Mutating a nanobody against citrate lyase subunit gamma

The target is citrate lyase subunit gamma, an acyl carrier protein from Negativicutes.

Target sequence: MELISKGRAGTLESGDICVVVEKCSDKGILIDLDSSVASLFGREIKAVITKTIQDLGFTSGVKVTATDKGALNCTIAARITAAVYRAAESTEFSWK

Starting nanobody, numbered sequentially along its chain: EVQLVESGGGLVQAGGSLRLSCVASGINYDLYLAAWYRQPPGNERDWVATIIGDETFYADSVKGRFTVSRDNAKNTLYLQMNSLEPEDTATYYCWDINEEIWGQGTLVTVSS

Predicted structure:
Amino acid sequence: MELISKGRAGTLESGDICVVVEKCSDKGILIDLDSSVASLFGREIKAVITKTIQDLGFTSGVKVTATDKGALNCTIAARITAAVYRAAESTEFSWK
Amino acid sequence: EVQLVESGGGLVQAGGSLRLSCVASGINYDLYLAAWYRQPPGNERDWVATIIGDETFYADSVKGRFTVSRDNAKNTLYLQMNSLEPEDTATYYCWDINEEIWGQGTLVTVSS
């Protein structure tokens, strides 16, 4: 499975996380996190994102942009998973 | 400012072992969310292993032979490499996922 576009999932509602997953030229996994609880839980949020991305078979060249409004770990994993599939299955659309 | 410095690479015969170190510098720094990558000569950088807290993950090609660990007191990430094969020849890099920085790399050469 290969990332061919941006994939989005989630909302900015309380208890959710809005994520965008896309291909990146850097050879690592890059995470740009904006979270209302980042000072207390930022490492854990990044850990869940990283683990979920790796479990889906992506270990390099991936950027995640995430805006977290206090999502549970299971919600974070679900949103990342949906965004990855959308990034892998989507064709680029200019009509947005 | 955080820097990562890998060391411990060298020439080893097939079947041998090496332990690589990645030392992080910086006040209040740790390697909670980090990974090892390797770049074989003339090839792209490939994932080797990830550590998240106390949990570890490995590429299939190294599973059972390599072990990643962390010493928080020394701000050091380790990669213990056993049963080395010529295809393990590469420059090994550590990657801090939280700080998004690479080390300079350490060369491992495995001869037959």

All structures and binding outcomes here are computed predictions, and none comes from an experiment.

Problem: What happens with phenylalanine in place of Leu33 in the nanobody's CDR1 loop and tyrosine in place of Trp95 in CDR3?

Solution: The calculation disfavors this candidate. Phe33 keeps target Lys46 and Ala47 but trades target Thr50 for Arg43. Tyr95 stays on target Gly28, leaves Leu30 and hydrogen bonds to the Ile29 backbone. Neither mutation can be blamed alone. The starting design remains the template, the best design so far, on which the next candidate is built.

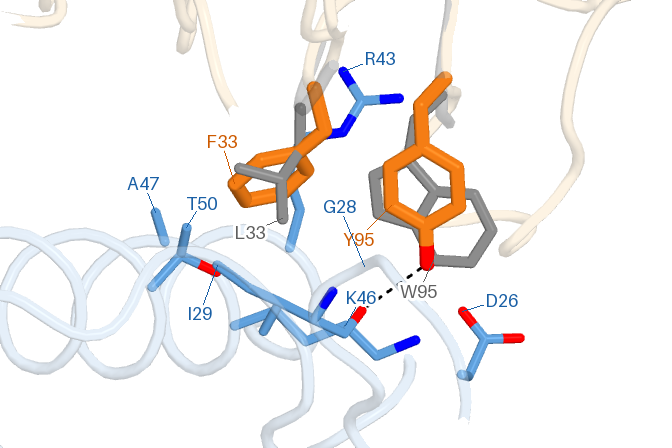
Phe33 and Tyr95 near target Gly28, Ile29, Arg43 and Lys46, with old side chains gray, new ones orange and target residues blue. In every panel, a dashed line is a polar contact in that particular model; the text goes by what most predictions agree on, which may be fewer bonds.

Problem: How does the template respond to threonine in place of Asp30 in CDR1, with proline in place of Thr50 and tryptophan in place of Phe57 in CDR2?

Solution: The trio is strongly disfavored, and no reliable binding arrangement emerges. In the template, Asp30 forms a salt bridge with target Arg43, binder Thr50 hydrogen bonds to target Gln54, and Phe57 rests against target Lys51. Removing both the charge and that hydroxyl may be costly.

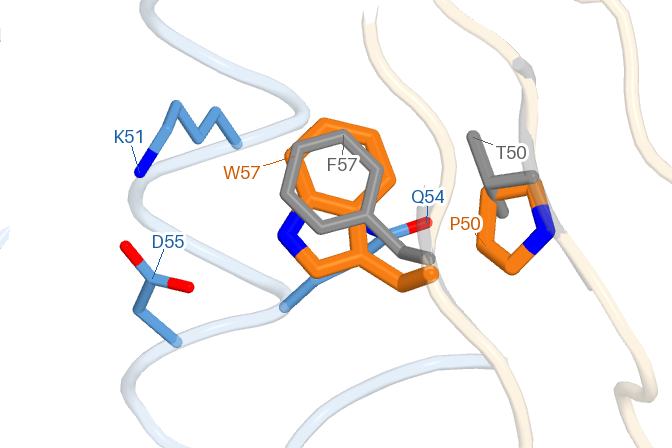
Trp57 and Pro50, overlaid on the template's pose, near target Lys51, Gln54 and Asp55.

Problem: What about arginine in place of Tyr32 in CDR1 and aspartate in place of Asn98 in CDR3?

Solution: This pair is disfavored. Arg32 gives up the tyrosine's contact with target Arg43, while Asp98 exchanges a side-chain hydrogen bond to target Lys46 for salt bridges to both Arg43 and Lys46. A positive charge near this basic patch may offset the new pairings, though the two effects cannot be separated.

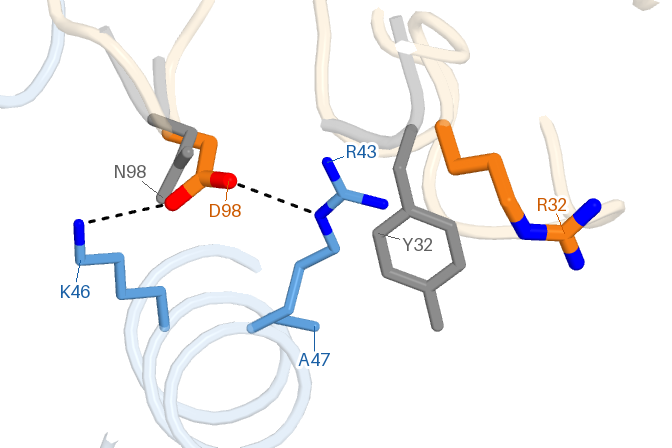
Asp98 and Arg32 beside target Arg43, Lys46 and Ala47.

Problem: What follows from tryptophan in place of Asp30 and arginine in place of Trp95?

Solution: The calculation heavily disfavors them and cannot place the nanobody with confidence. Position 30 loses the acid that pairs with target Arg43, and a charge replaces the ring lying on target Gly28 and Leu30. Either could be responsible.

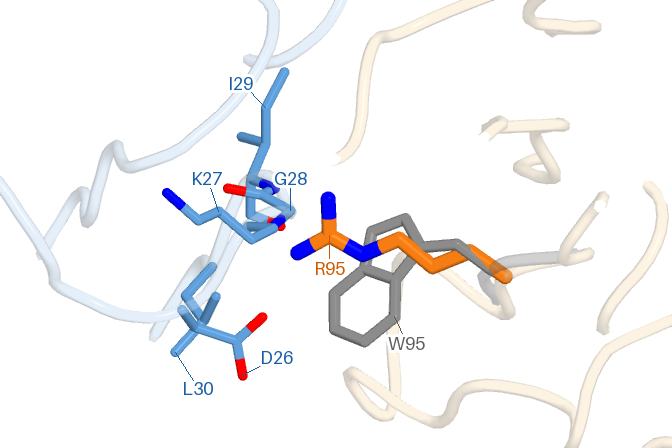
Arg95, overlaid on the template's pose, near target Gly28, Ile29 and Leu30.

Problem: How does a candidate fare with glutamine in place of Tyr32, glutamate in place of Leu33 and, in CDR2, phenylalanine in place of Ile52?

Solution: It is sharply disfavored, and its pose is uncertain. The original residues all lie against a target helix: Tyr32 on Arg43, Leu33 on Lys46, Ala47 and Thr50, and Ile52 on Ala47, Thr50 and Lys51. Burying a charge or adding bulk there plausibly spoils the fit.

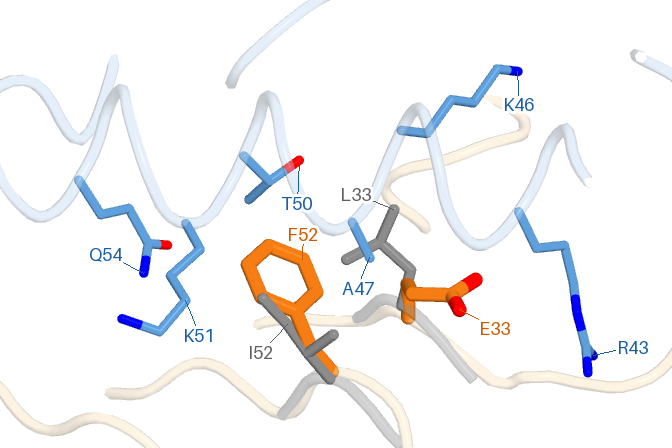
Phe52 and Glu33, overlaid on the template's pose, along target Lys46, Ala47, Thr50 and Lys51.

Problem: And phenylalanine in place of Asp30, together with arginine in place of Leu33?

Solution: These are disfavored by a wide margin, with no dependable complex to inspect. Removing an acid and adding a base opposite target Arg43 and Lys46 probably turns attraction toward repulsion.

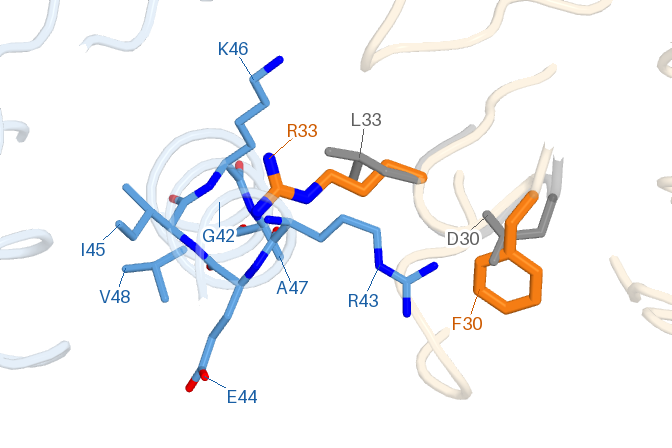
Arg33 and Phe30, overlaid on the template's pose, near target Arg43, Lys46 and Ala47.

Problem: What is the effect of arginine in place of Phe57 and leucine in place of Asn98?

Solution: The calculation favors this candidate, which becomes the template. Arg57 lies against target Lys51 as the phenylalanine does, but adds a hydrogen bond to its backbone and a salt bridge to target Asp55. Leu98 replaces hydrogen bonds to target Lys46 with packing against Arg43 and Lys46, whose long carbon stems can suit a nonpolar partner. Binder Ile52 slips off target Thr50. The gain may come from either mutation or both.

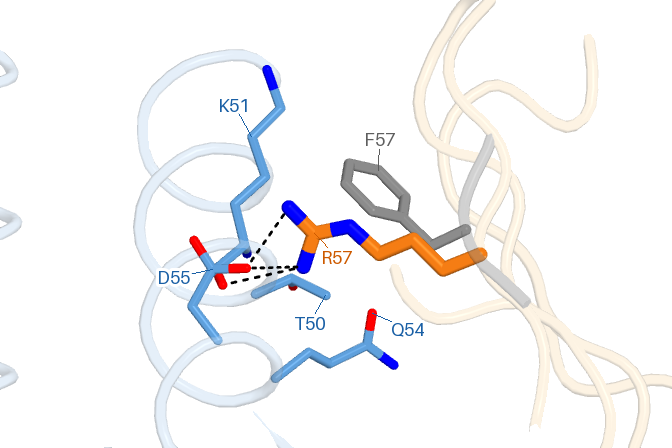
Arginine in place of Phe57, near target Lys51, Gln54 and Asp55.

Problem: On this template, what does phenylalanine in place of Leu33 do by itself?

Solution: It is strongly disfavored, and the model no longer settles on a binding mode. Both side chains are nonpolar, so the likely difficulty is shape: a rigid ring may fit poorly where leucine meets target Lys46, Ala47 and Thr50.

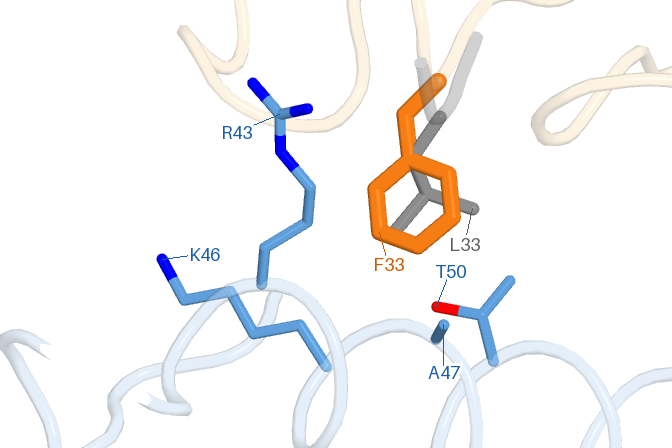
Phenylalanine in place of Leu33, near target Lys46, Ala47 and Thr50.

Problem: How does proline in place of Leu98 compare?

Solution: Proline is disfavored. It gains a backbone hydrogen bond to target Lys46, and binder Glu44 comes against target Lys27, but leucine's packing on target Arg43 and Lys46 disappears. That loss, or a stiffer loop, may outweigh the gains.

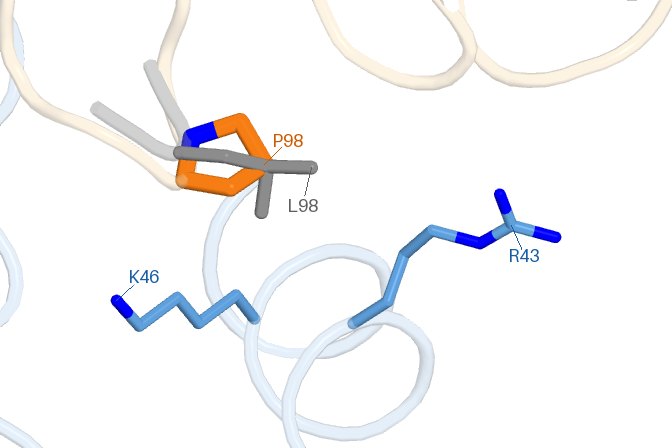
Proline in place of Leu98, beside target Arg43 and Lys46.

Problem: What if phenylalanine in place of Leu33 comes with valine in place of Ile97 in CDR3?

Solution: The calculation disfavors the pair heavily and yields no trustworthy pose. Ile97 only grazes target Ile29, Ile31 and Thr50, and trimming it evidently does not compensate for the ring at position 33.

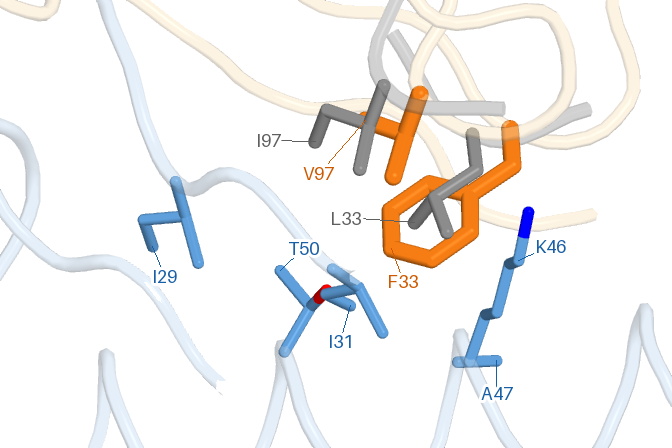
Phe33 and Val97 near target Ile29, Ile31, Lys46 and Thr50.

Problem: What comes of phenylalanine in place of Tyr32 and isoleucine in place of Leu33?

Solution: The calculation is essentially indifferent, so the template stands. Phe32 still meets target Arg43, Ile33 keeps all of leucine's partners, and binder Ile52 regains target Thr50. The tyrosine hydroxyl appears dispensable, and position 33 seems to accept another aliphatic residue of the same size.

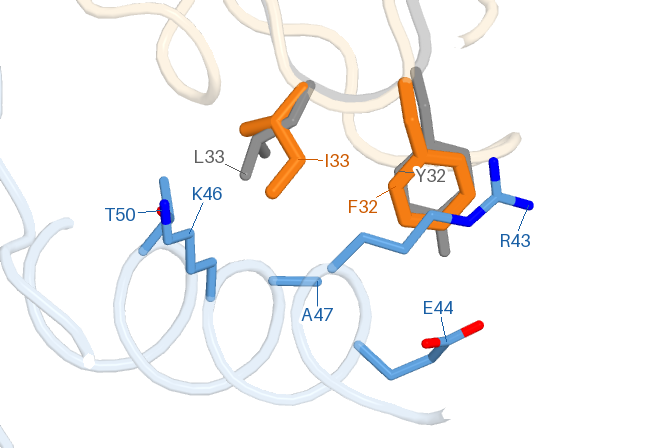
Ile33 and Phe32 along target Arg43, Lys46, Ala47 and Thr50.

Problem: Suppose phenylalanine in place of Tyr32 is paired with phenylalanine in place of Leu98. What then?

Solution: The candidate is markedly disfavored, which its contacts do not explain. Phe32 keeps target Arg43, while Phe98 keeps target Arg43 and Lys46 and adds a backbone hydrogen bond to the latter. Since the previous candidate tolerates Phe32, suspicion falls on the ring at 98.

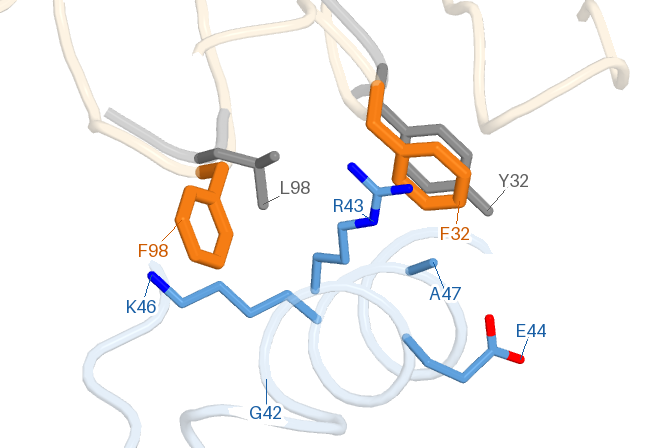
Phe98 and Phe32 around target Arg43 and Lys46.

Problem: Where do proline in place of Asp30 and leucine in place of Ile52 lead?

Solution: They lead to a strongly disfavored candidate. Pro30 loses the salt bridge to target Arg43, Leu52 shifts from target Ala47 to Thr50, and binder Leu33 moves from target Thr50 to Arg43. Binder Arg57 loses its hydrogen bond to the backbone of target Lys51 and sits near that lysine's like charge. The disturbance seems to spread along the helix.

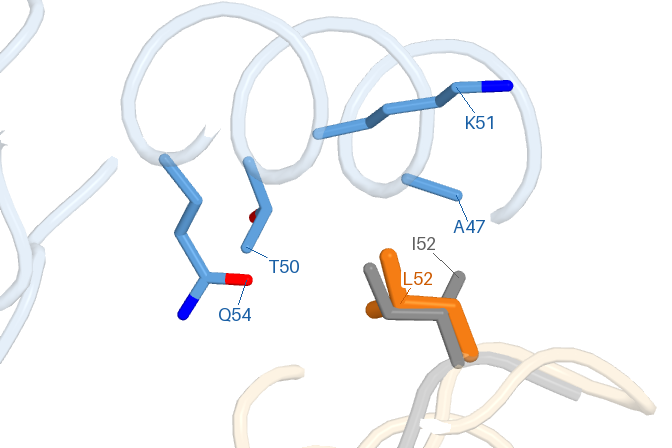
Leucine in place of Ile52, near target Ala47, Thr50 and Lys51.

Problem: What does the calculation make of phenylalanine in place of Trp95?

Solution: It favors the mutation, which joins the template. The smaller ring stays on target Gly28 but no longer reaches Leu30. Binder Leu98 gains a backbone hydrogen bond to target Lys46, while binder Leu33 leaves target Ala47. Glycine exposes flat backbone to a ring, and a more compact ring may let CDR3 settle better.

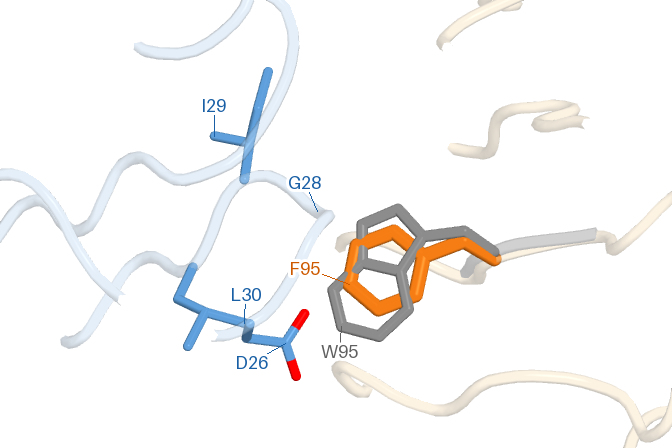
Phenylalanine in place of Trp95, near target Gly28, Ile29 and Leu30.

Problem: How does aspartate in place of Tyr32 fare?

Solution: It is neither favored nor disfavored to any real degree, and is not kept. Asp32 forms a salt bridge with target Arg43, where the tyrosine only packs, but binder Asp30 loses its own. One acid apparently just takes over from another. Binder Leu33 also trades target Thr50 for Ala47, as binder Ile52 picks up that threonine.

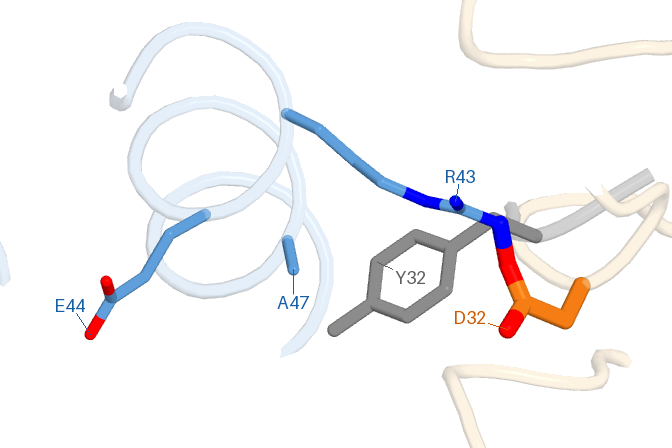
Aspartate in place of Tyr32, near target Arg43, Glu44 and Ala47.

Problem: What happens with threonine in place of Asn28 and phenylalanine in place of Leu31, both in CDR1, plus glutamine in place of Ile97?

Solution: The set is favored, and all three enter the template. Where isoleucine only brushes the surface, Gln97 lies against target Ile29 and hydrogen bonds to target Thr50. Binder Thr50 loses its packing on target Gln54. Positions 28 and 31 make no lasting target contact before or after, so Gln97 is the likeliest contributor, although indirect effects from CDR1 remain possible.

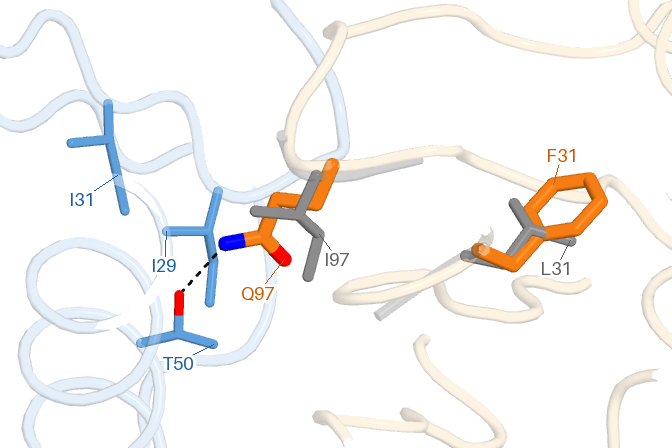
Gln97 and Phe31, shown with target Ile29, Ile31 and Thr50.

Problem: What about alanine in place of Glu55 in CDR2 and glycine in place of Phe95?

Solution: The calculation sharply disfavors them. Ala55 cannot keep glutamate's salt bridge to target Lys51, and Gly95 has no ring to lay on target Gly28. Binder Gln97 also loses target Ile29 and Thr50, and binder Glu100 loses its hydrogen bond to the backbone of target Ile31, suggesting that the ring helps position CDR3.

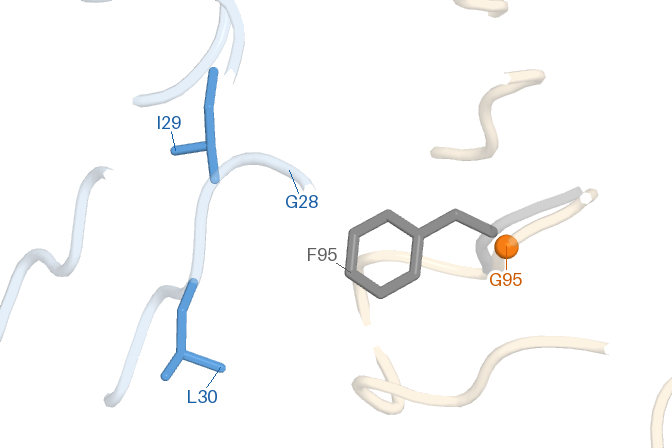
Glycine in place of Phe95, opposite target Gly28, Ile29 and Leu30.

Problem: What is the effect of tyrosine in place of Gln97?

Solution: The two come out about level, and glutamine stays. Tyr97 lies against target Ile29 and Thr50 and hydrogen bonds to target Gln54 instead of Thr50, while binder Leu33 regains target Ala47. The exchange of polar partners appears roughly even.

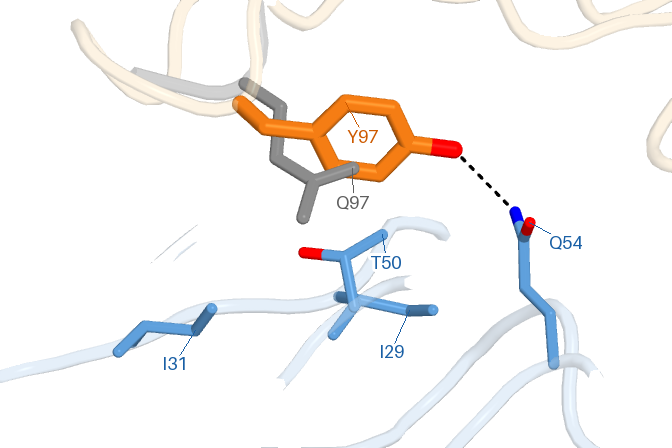
Tyrosine in place of Gln97, near target Ile29, Thr50 and Gln54.

Problem: How does the template respond to glutamine in place of Asp30 and asparagine in place of Arg57?

Solution: The pair is heavily disfavored. Gln30 lets go of target Arg43, and the shorter Asn57 only skims target Gln54, losing Lys51 and Asp55. Binder Ile52 and Glu55 also part from target Lys51. Neutral amides cannot form the missing salt bridges, a likely cause, though each mutation's share is unknown.

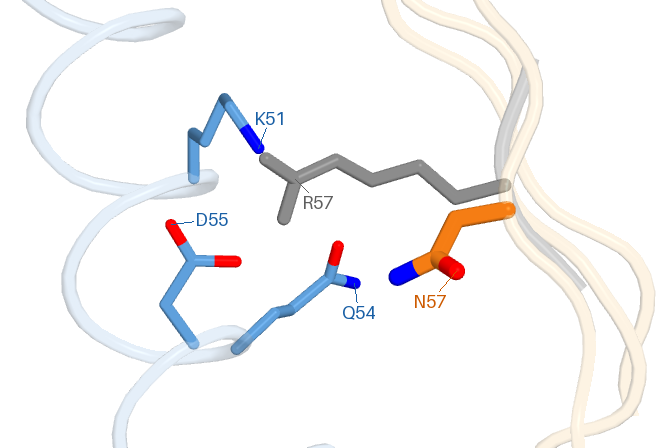
Asparagine in place of Arg57, near target Lys51, Gln54 and Asp55.

The best design overall carries the new residues Thr28, Phe31, Arg57, Phe95, Gln97 and Leu98. The calculation strongly favors it over the starting nanobody and models its interface with confidence.

Final sequence: EVQLVESGGGLVQAGGSLRLSCVASGITYDFYLAAWYRQPPGNERDWVATIIGDETRYADSVKGRFTVSRDNAKNTLYLQMNSLEPEDTATYYCFDQLEEIWGQGTLVTVSS

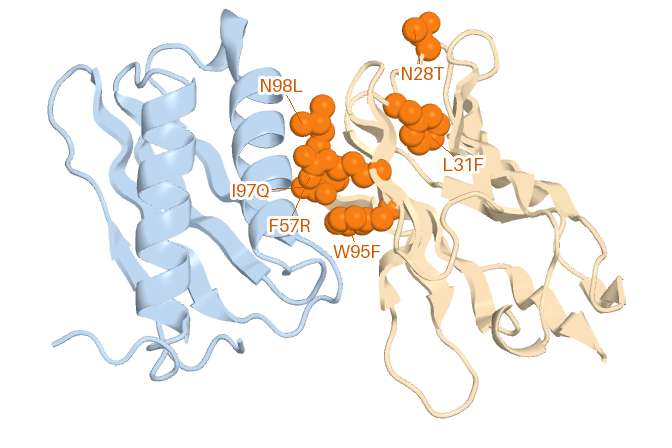
The whole final complex, with the target pale blue, the binder pale orange and side chains that differ from the start as orange spheres.

What, then, does this target want from a binder? Along its helix, the predictions favor complementary charges: binder Asp30 facing target Arg43, Glu55 facing target Lys51, and Arg57 reaching target Asp55. Between these they favor medium aliphatic side chains, with leucine or isoleucine at binder position 33, isoleucine at 52 and leucine at 98. Position 32 is more permissive, accepting tyrosine, phenylalanine or aspartate.

Beside the helix, the predictions favor phenylalanine at 95 over target Gly28, and a residue at 97 that both packs and hydrogen bonds, such as glutamine or tyrosine. Binder Tyr37, Arg45, Trp47, Glu100 and Trp102 hold the neighboring target loops and strand, though no candidate tests them.

The calculation argues against rings at 33 and probably at 98, and against proline at 98. On the less certain evidence of combined mutations, it also disfavors a charge at 33, arginine or glycine at 95, and stripping away the charges at 30, 55 and 57.